Computed variants of a nanobody against a LytTR family DNA-binding domain

The target is a LytTR family DNA-binding domain-containing protein from Bacteroidaceae.

Target sequence: MTIPNVSIPLSDILYIEALGNYVKIVRISGGHVLTRSNLKAIADLLPDEAFLRIHRSYVIAVGRVEQFTKNQVKLTGKDVVLPIGDCYAAQVIAVLSGSV

Starting nanobody, numbered sequentially along the chain: QVQLVESGGGVVQPGRSLRLSCAASGSISSIGVMGWYRQAPGKQRELVASIFSEIDETNYADSVKGRFTISRDNSKNTMYLQMNSLKPEDTAVYYCYASDDAPVDSNRLPENPYWGQGTQVTVSS

The predicted pose of the binder on its target:
Amino acid sequence: MTIPNVSIPLSDILYIEALGNYVKIVRISGGHVLTRSNLKAIADLLPDEAFLRIHRSYVIAVGRVEQFTKNQVKLTGKDVVLPIGDCYAAQVIAVLSGSV
Amino acid sequence: QVQLVESGGGVVQPGRSLRLSCAASGSISSIGVMGWYRQAPGKQRELVASIFSEIDETNYADSVKGRFTISRDNSKNTMYLQMNSLKPEDTAVYYCYASDDAPVDSNRLPENPYWGQGTQVTVSS
Repeated sequence: MTIPNVSIPLSDILYIEALGNYVKIVRISGGHVLTRSNLKAIADLLPDEAFLRIHRSYVIAVGRVEQFTKNQVKLTGKDVVLPIGDCYAAQVIAVLSGSV
Repeated sequence: QVQLVESGGGVVQPGRSLRLSCAASGSISSIGVMGWYRQAPGKQRELVASIFSEIDETNYADSVKGRFTISRDNSKNTMYLQMNSLKPEDTAVYYCYASDDAPVDSNRLPENPYWGQGTQVTVSS
């Protein structure tokens, strides 16, 4: 993924978090990038098959989901557990259960 | 443009504390992030800590987590680095930096930052 002045391999993105007028792109390899943007704009740069918006504040790498429930997703690596937003739950469960 | 003035460096014994200050002046409304880098003799500059102006987001190098705390006093346009439990390996010139809203990579130095002059911190055993 390329955003202005930043190039991040898609394979290194664990999740993306909205923080006010910023997004935080968290790397699997460690560290993060903070940039002034919104989550919709960033999500539009990402392939639909690899990344999923699960919450008003979170986009995740689908291939990094370790476990999920009806209201949470646990990602591989560190002990990262993120909420599933109510408005997103039906779509998220469908995708993570392997539905197409 | 932006001027940055560091203070608070010095010589201390291991286990002691210092507080660094960085006062910002000039065209500071465009600053999105401030922070500290350090450089030991013969080594490259490394990130120590950073803090964002609009959100409560801080970042620390692993080597200083739990010992150093970055904070900001917006009324004085001044950033602080509280350095506790100092070790000989913390010996370095500490540089304050500031950057605009350009993307900030926790693993890399921002492009075209404003730098202070540096302040020496020496932890002698």

Every structure and every outcome described here is computed; none of these nanobodies has been made or measured, so all statements about binding are predictions.

The starting nanobody is the first baseline. The first variant carries two edits in CDR3, p.Val104Ile and p.Ser106Asn. In the baseline, Val104 shares a backbone-to-backbone hydrogen bond with target Leu34. Ser106 does the same with target His32, and its side chain also bonds to the His32 backbone and rests against that residue. The variant is a poorer predicted binder, and the baseline stays. The model gives no reliable placement for it, so its new contacts cannot be read. One possible reason is that asparagine is larger than serine at a position held close to His32, but the pair does not show which edit matters.

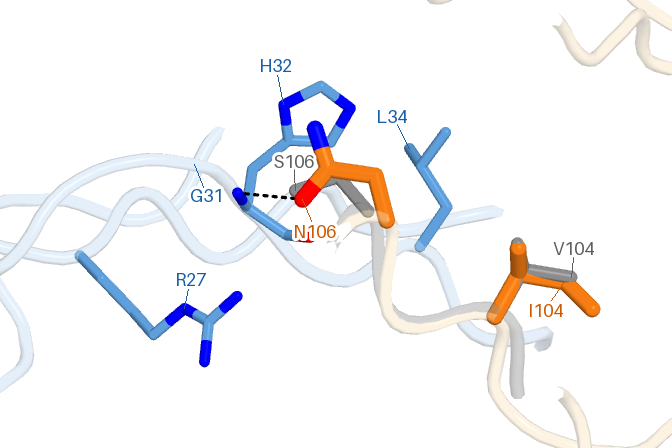
Close-up of p.Val104Ile and p.Ser106Asn near target Arg27, Gly31, His32 and Leu34, with the old side chains gray, the new ones orange and the target residues blue. In every panel, a dashed line is a polar contact in that particular model; only those that persist from model to model count as bonds in the text.

The next variant combines p.Asp105Ala and p.Asn107Asp, also in CDR3. Asp105 forms a salt bridge with target Arg27 and lies against Val33, while the Asn107 side chain hydrogen-bonds to the backbone of Gly30. Together the edits are predicted to be strongly damaging, and neither is kept. Again no dependable pose emerges. Alanine has no charge to offer Arg27, so losing that salt bridge is a likely contributor, though the effect of Asp107 is not separated from it.

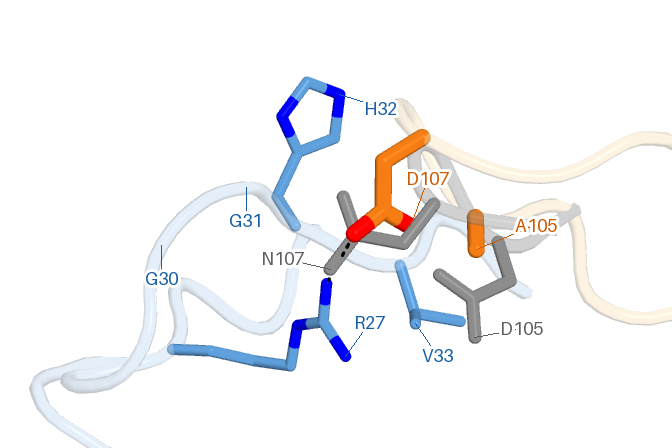
Close-up of p.Asp105Ala and p.Asn107Asp near target Arg27, Gly30, Gly31, His32 and Val33.

Another pair, p.Val104Leu and p.Ser106Arg, returns to the two CDR3 residues that bond through their backbones to Leu34 and His32. Ser106 also contributes its side-chain bond and its contact with His32. This variant is a far poorer predicted binder, and the baseline is unchanged. The model does not place it with confidence. Arginine is much longer than serine and carries a charge, so it probably cannot occupy the same small space beside His32; what Leu104 does on its own stays unknown.

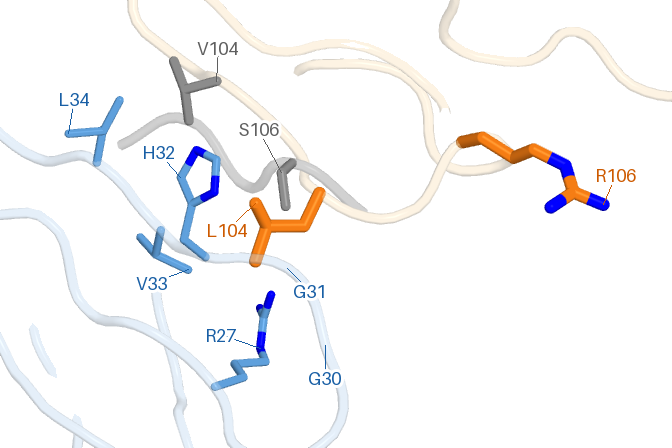
Close-up of p.Val104Leu and p.Ser106Arg, laid onto the earlier design's pose, near target Arg27, Gly30, Gly31, His32, Val33 and Leu34.

Attention moves to CDR2 with p.Phe52Ser and p.Ile55Tyr. Phe52 rests on target Tyr22 and Leu34, and Ile55 covers Leu19 and Tyr22, so both serve a greasy part of the surface. The two edits are predicted to diminish binding severely and are dropped. No trustworthy arrangement is available to show what replaces those contacts. Serine is small and polar, a weak substitute for a hydrophobic side chain against Tyr22 and Leu34, and the bulkier tyrosine may add to the problem.

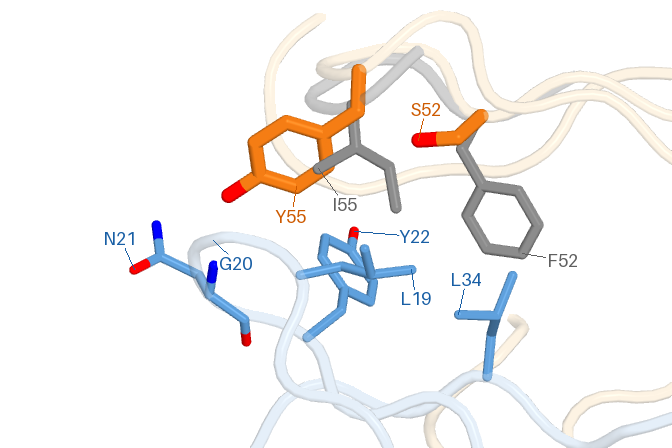
Close-up of p.Phe52Ser and p.Ile55Tyr, laid onto the earlier design's pose, near target Leu19, Gly20, Asn21, Tyr22 and Leu34.

In CDR3, p.Pro103Leu is now joined to p.Ser106Asp. Pro103 touches target Val6 and Thr35; Ser106 holds His32 through backbone and side-chain hydrogen bonds as well as direct contact. The combination is expected to hurt badly, so the baseline stands. Its predicted pose is too uncertain to yield contacts. Aspartate is larger than serine and brings a negative charge to the spot beside His32, which may disturb a close fit, but Leu103 could share the blame.

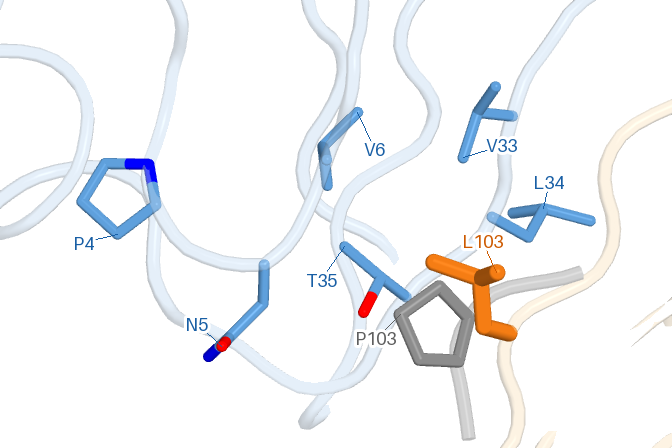
Close-up of p.Pro103Leu near target Pro4, Asn5, Val6, Val33, Leu34 and Thr35.

A further CDR2 variant has p.Phe52Tyr and p.Glu57Gln. Phe52 sits on Tyr22 and Leu34 of the target, whereas Glu57 forms a salt bridge with Lys24 and also lies along Lys24 and Leu34. The result is a poorer predicted binder, and both edits are set aside. The placement is again unreliable. Glutamine is close to glutamate in size but neutral, so the lost attraction to Lys24 is a plausible cause; the hydroxyl added by Tyr52 cannot be excluded.

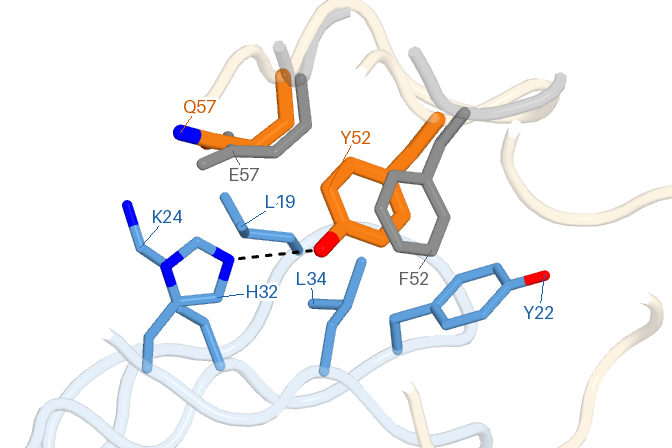
Close-up of p.Phe52Tyr and p.Glu57Gln near target Leu19, Tyr22, Lys24, His32 and Leu34.

A single edit follows, p.Pro103Ala, at the CDR3 residue that touches target Val6 and Thr35. It is predicted to be tolerated, with binding about level with the baseline, which is retained. Ala103 makes only slight contact with Leu34 and Thr35, and elsewhere Glu57 no longer lies against Lys24. Alanine is smaller than proline, which fits the thinner contact; that so little changes in the prediction suggests that the proline side chain itself contributes modestly.

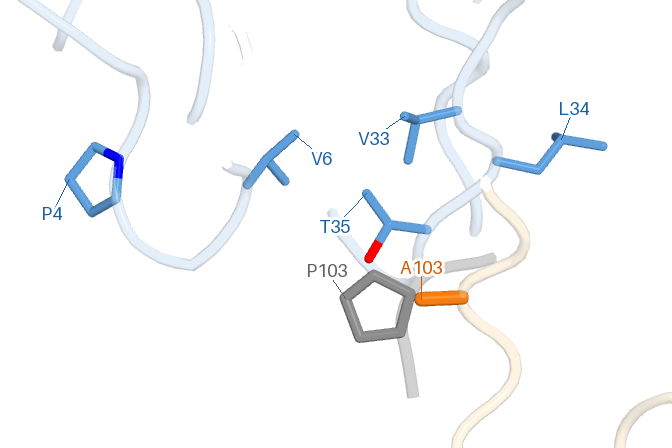
Close-up of p.Pro103Ala near target Pro4, Val6, Val33, Leu34 and Thr35.

With p.Pro103Val and p.Asn107Asp, the same CDR3 position changes alongside Asn107, whose side chain bonds to the backbone of target Gly30. Pro103 still starts from its contacts with Val6 and Thr35. Predicted binding is essentially unchanged, and these edits are not carried forward. Val103 keeps both of its predecessor's contacts. Asp107 gives up the bond to Gly30 for a salt bridge with Arg27, as its negative charge allows, and Ala102 gains a backbone-to-backbone hydrogen bond with Arg36. These gains and losses may roughly cancel.

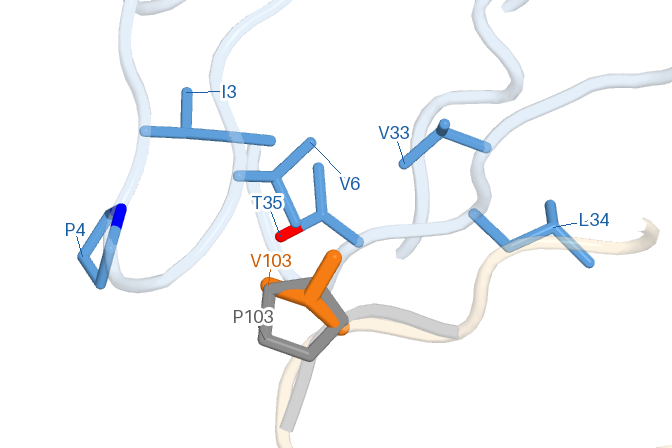
Close-up of p.Pro103Val near target Ile3, Pro4, Val6, Val33, Leu34 and Thr35.

Then come p.Ser106Thr and p.Asn107Gly. Ser106 is bound to His32 by its backbone and its side chain, and Asn107 reaches the backbone of Gly30. This variant is a much poorer predicted binder; the baseline does not move. There is no confident structure from which to read new contacts. Glycine has no side chain with which to keep the bond to Gly30, and threonine, though it retains a hydroxyl, is bulkier than serine. Either change could contribute.

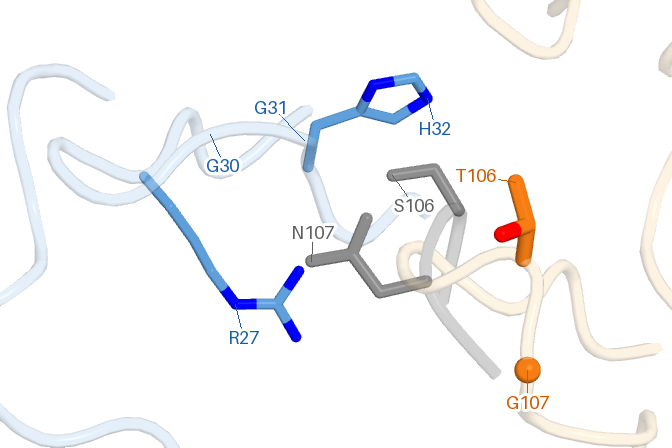
Close-up of p.Ser106Thr and p.Asn107Gly, laid onto the earlier design's pose, near target Arg27, Gly30, Gly31 and His32.

The edit p.Asp101Leu stands alone. Asp101, in CDR3, forms a salt bridge with target Arg36. Replacing it is predicted to diminish binding, and the aspartate stays in the baseline. The variant's pose is not settled enough to describe. Because leucine is uncharged, it cannot pair with Arg36, and that loss is the simplest explanation.

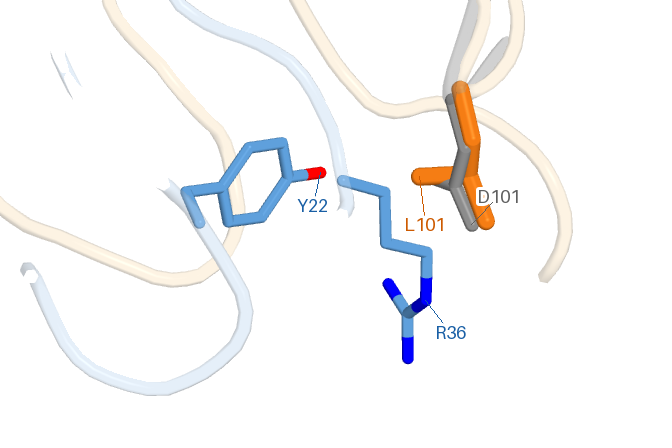
Close-up of p.Asp101Leu near target Tyr22 and Arg36.

The same aspartate changes again in p.Asp101Gln, this time with p.Asn107Gln. The baseline residues supply the salt bridge to Arg36 and the side-chain hydrogen bond to the Gly30 backbone. Predicted binding falls steeply, and neither glutamine is adopted. Once more the model offers no firm placement. Glutamine is polar but neutral, so it cannot replace the charge pairing with Arg36; at 107 it is also longer than asparagine, and its share of the effect is unresolved.

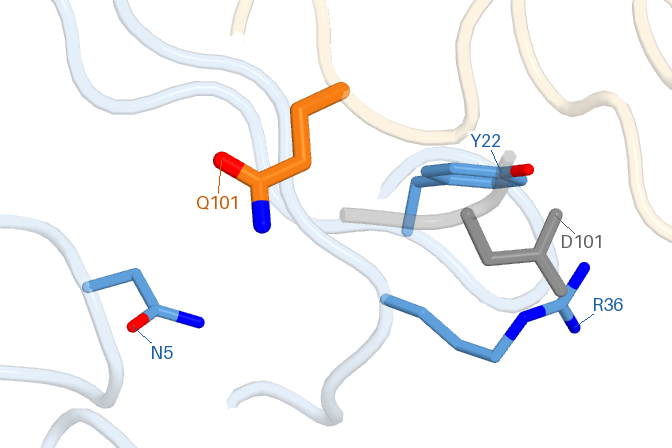
Close-up of p.Asp101Gln, laid onto the earlier design's pose, near target Asn5, Tyr22 and Arg36.

Two neighboring CDR3 edits, p.Pro103Val and p.Val104Ile, come next. Pro103 touches Val6 and Thr35, and Val104 bonds through its backbone to that of Leu34. The pair is a better predicted binder, so Val103 and Ile104 both enter the baseline. Val103 keeps Val6 but no longer rests on Thr35, Ile104 preserves the backbone bond to Leu34, and Glu57 loses its contact with Leu34. Nothing in this list of contacts accounts for the gain, and the pair does not reveal which edit supplies it.

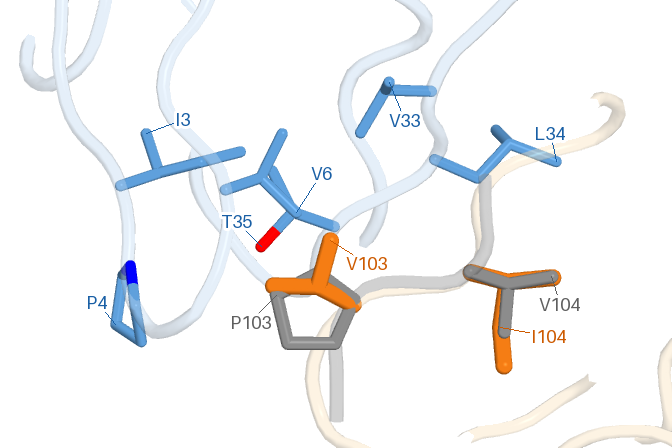
Close-up of p.Pro103Val and p.Val104Ile near target Ile3, Pro4, Val6, Val33, Leu34 and Thr35.

On that new baseline, p.Phe52Val is tried by itself in CDR2, where Phe52 lies on target Tyr22 and Leu34. It is predicted to boost binding by a large margin, and Val52 joins the baseline. The valine still rests on Tyr22 but lets go of Leu34, while nearby Glu54 gains a hydrogen bond to Asn21. A smaller side chain that remains hydrophobic may suit Tyr22 while leaving its neighbor freer to engage the loop, though this is only an inference.

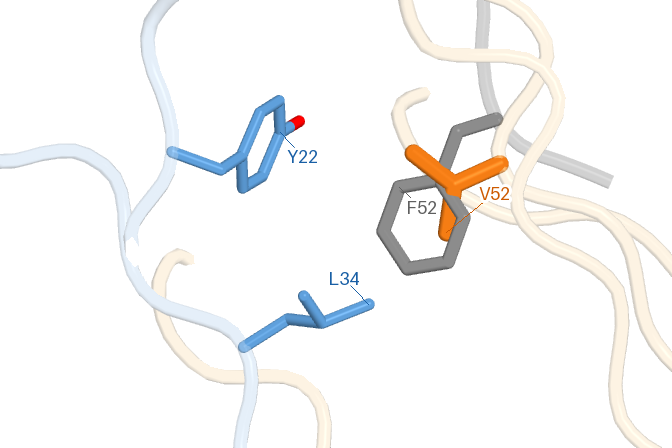
Close-up of p.Phe52Val near target Tyr22 and Leu34.

The following variant joins p.Ile55Tyr in CDR2 to p.Val103Ser in CDR3. Ile55 covers Leu19 and Tyr22; Val103 touches Val6. Together they are predicted to be severely damaging, and the baseline keeps Ile55 and Val103. Tyr55 reaches only Leu19. Ser103 hydrogen-bonds to the Asn5 backbone and to Thr35, Ala102 gains a backbone-to-backbone bond with Arg36, and Glu54 touches Asn21 but loses its salt bridge with Arg36. The new polar bonds apparently do not make up for the lost hydrophobic contacts and charge pairing.

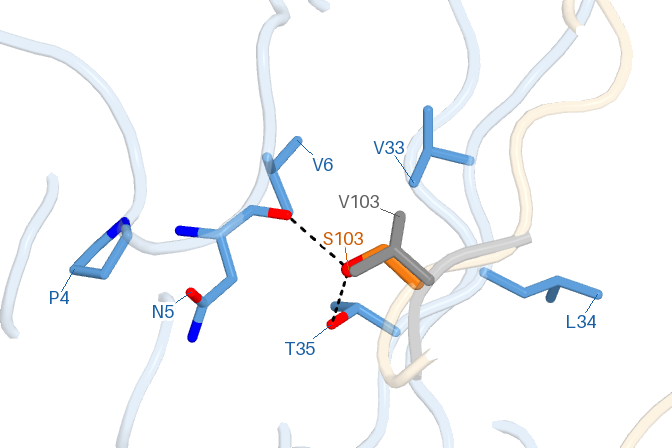
Close-up of p.Val103Ser near target Pro4, Asn5, Val6, Val33, Leu34 and Thr35.

Next are p.Gly32Phe in CDR1 and p.Ile55Val in CDR2. Gly32 only grazes target Tyr22, whereas Ile55 sits firmly on Leu19 and Tyr22. This is a poorer predicted binder, and both edits are left behind. Phe32 lightly meets Tyr22 and Arg36, and Val55 retains both of isoleucine's contacts. Glu54 gains a hydrogen bond to Tyr22, but Val52 comes away from that residue. The large phenylalanine may crowd this area, although the slightly smaller Val55 could also matter.

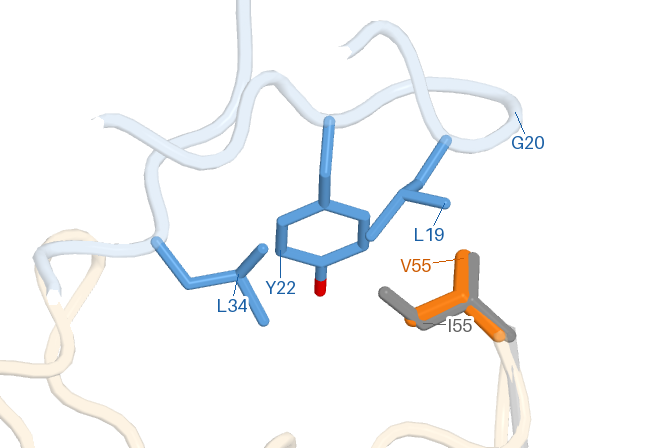
Close-up of p.Ile55Val near target Leu19, Gly20, Tyr22 and Leu34.

CDR1 changes again with p.Gly32Thr, paired with p.Leu109Pro in CDR3. Gly32 has its faint contact with Tyr22, and Leu109 has no steady contact with the target. The pair is expected to help, and Thr32 and Pro109 are both carried forward. Thr32 lightly touches Tyr22 and Arg36, while Pro109 remains without steady target contact. These small differences hardly explain the improvement; any effect of Pro109 would have to be indirect, and the two edits are not separated.

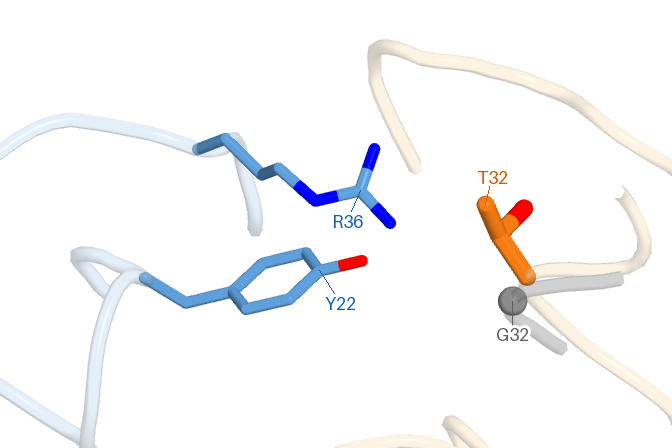
Close-up of p.Gly32Thr near target Tyr22 and Arg36.

From this baseline, p.Glu54Thr in CDR2 is combined with p.Asn107His in CDR3. Glu54 hydrogen-bonds to Asn21, rests on Tyr22 and forms a salt bridge with Arg36; Asn107 bonds to the Gly30 backbone. The variant is predicted to bind less well, and the baseline holds. Thr54 only skims Asn21 and Tyr22. His107 keeps the bond to Gly30 and adds contact with Arg27, and Glu57 now lies against Lys24. Since threonine has no charge for Arg36, the loss at 54 is the likelier cause.

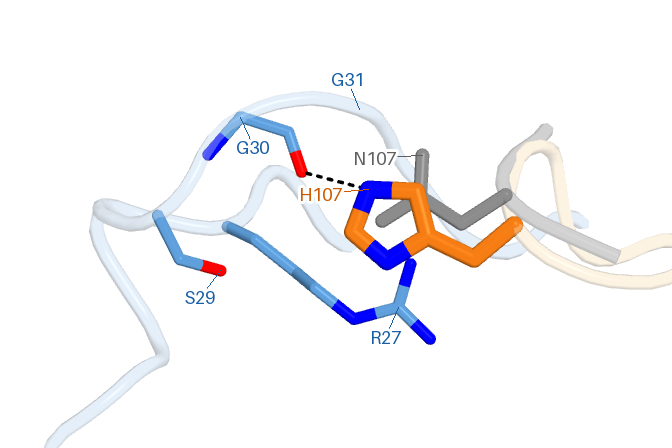
Close-up of p.Asn107His near target Arg27, Ser29, Gly30 and Gly31.

The overall best is therefore the baseline carrying p.Gly32Thr, p.Phe52Val, p.Pro103Val, p.Val104Ile and p.Leu109Pro, a far better predicted binder than the starting nanobody.

Final sequence: QVQLVESGGGVVQPGRSLRLSCAASGSISSITVMGWYRQAPGKQRELVASIVSEIDETNYADSVKGRFTISRDNSKNTMYLQMNSLKPEDTAVYYCYASDDAVIDSNRPPENPYWGQGTQVTVSS

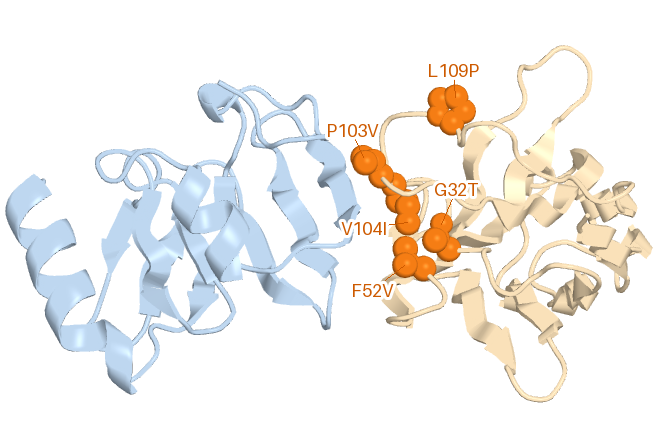
The whole final complex, with the target pale blue, the binder pale orange and the side chains that differ from the start shown as orange spheres.

Taken together, the predictions favor a binder that meets this target with hydrophobic contact, acidic side chains and backbone pairing. In CDR2, position 52 favors a compact hydrophobic residue: valine on Tyr22 is the clearest single gain, while serine and tyrosine appear only in poorer pairs. Isoleucine at 55 is best left on Leu19 and Tyr22, since tyrosine there belongs to two badly weakened pairs. Acids at 54 and 57 suit Arg36 and Lys24, and neutral replacements there are best avoided, though each was tried only within a pair.

In CDR3, residues 104 and 106 pair through their backbones with Leu34 and His32. Isoleucine is compatible with 104, and serine is favored at 106, where asparagine, arginine, aspartate and threonine all sit in weaker pairs. Aspartate at 105 matches Arg27. At 107, asparagine holds the Gly30 backbone; aspartate is tolerated beside Val103, but glycine, glutamine and histidine come only in poorer pairs. Position 103 is more forgiving, with valine a sound choice near Val6. Aspartate at 101 is supported by the leucine result, although its salt bridge to Arg36 is not among the final design's listed contacts. Thr32 and Pro109 are favored only as a pair, for reasons the contacts leave open.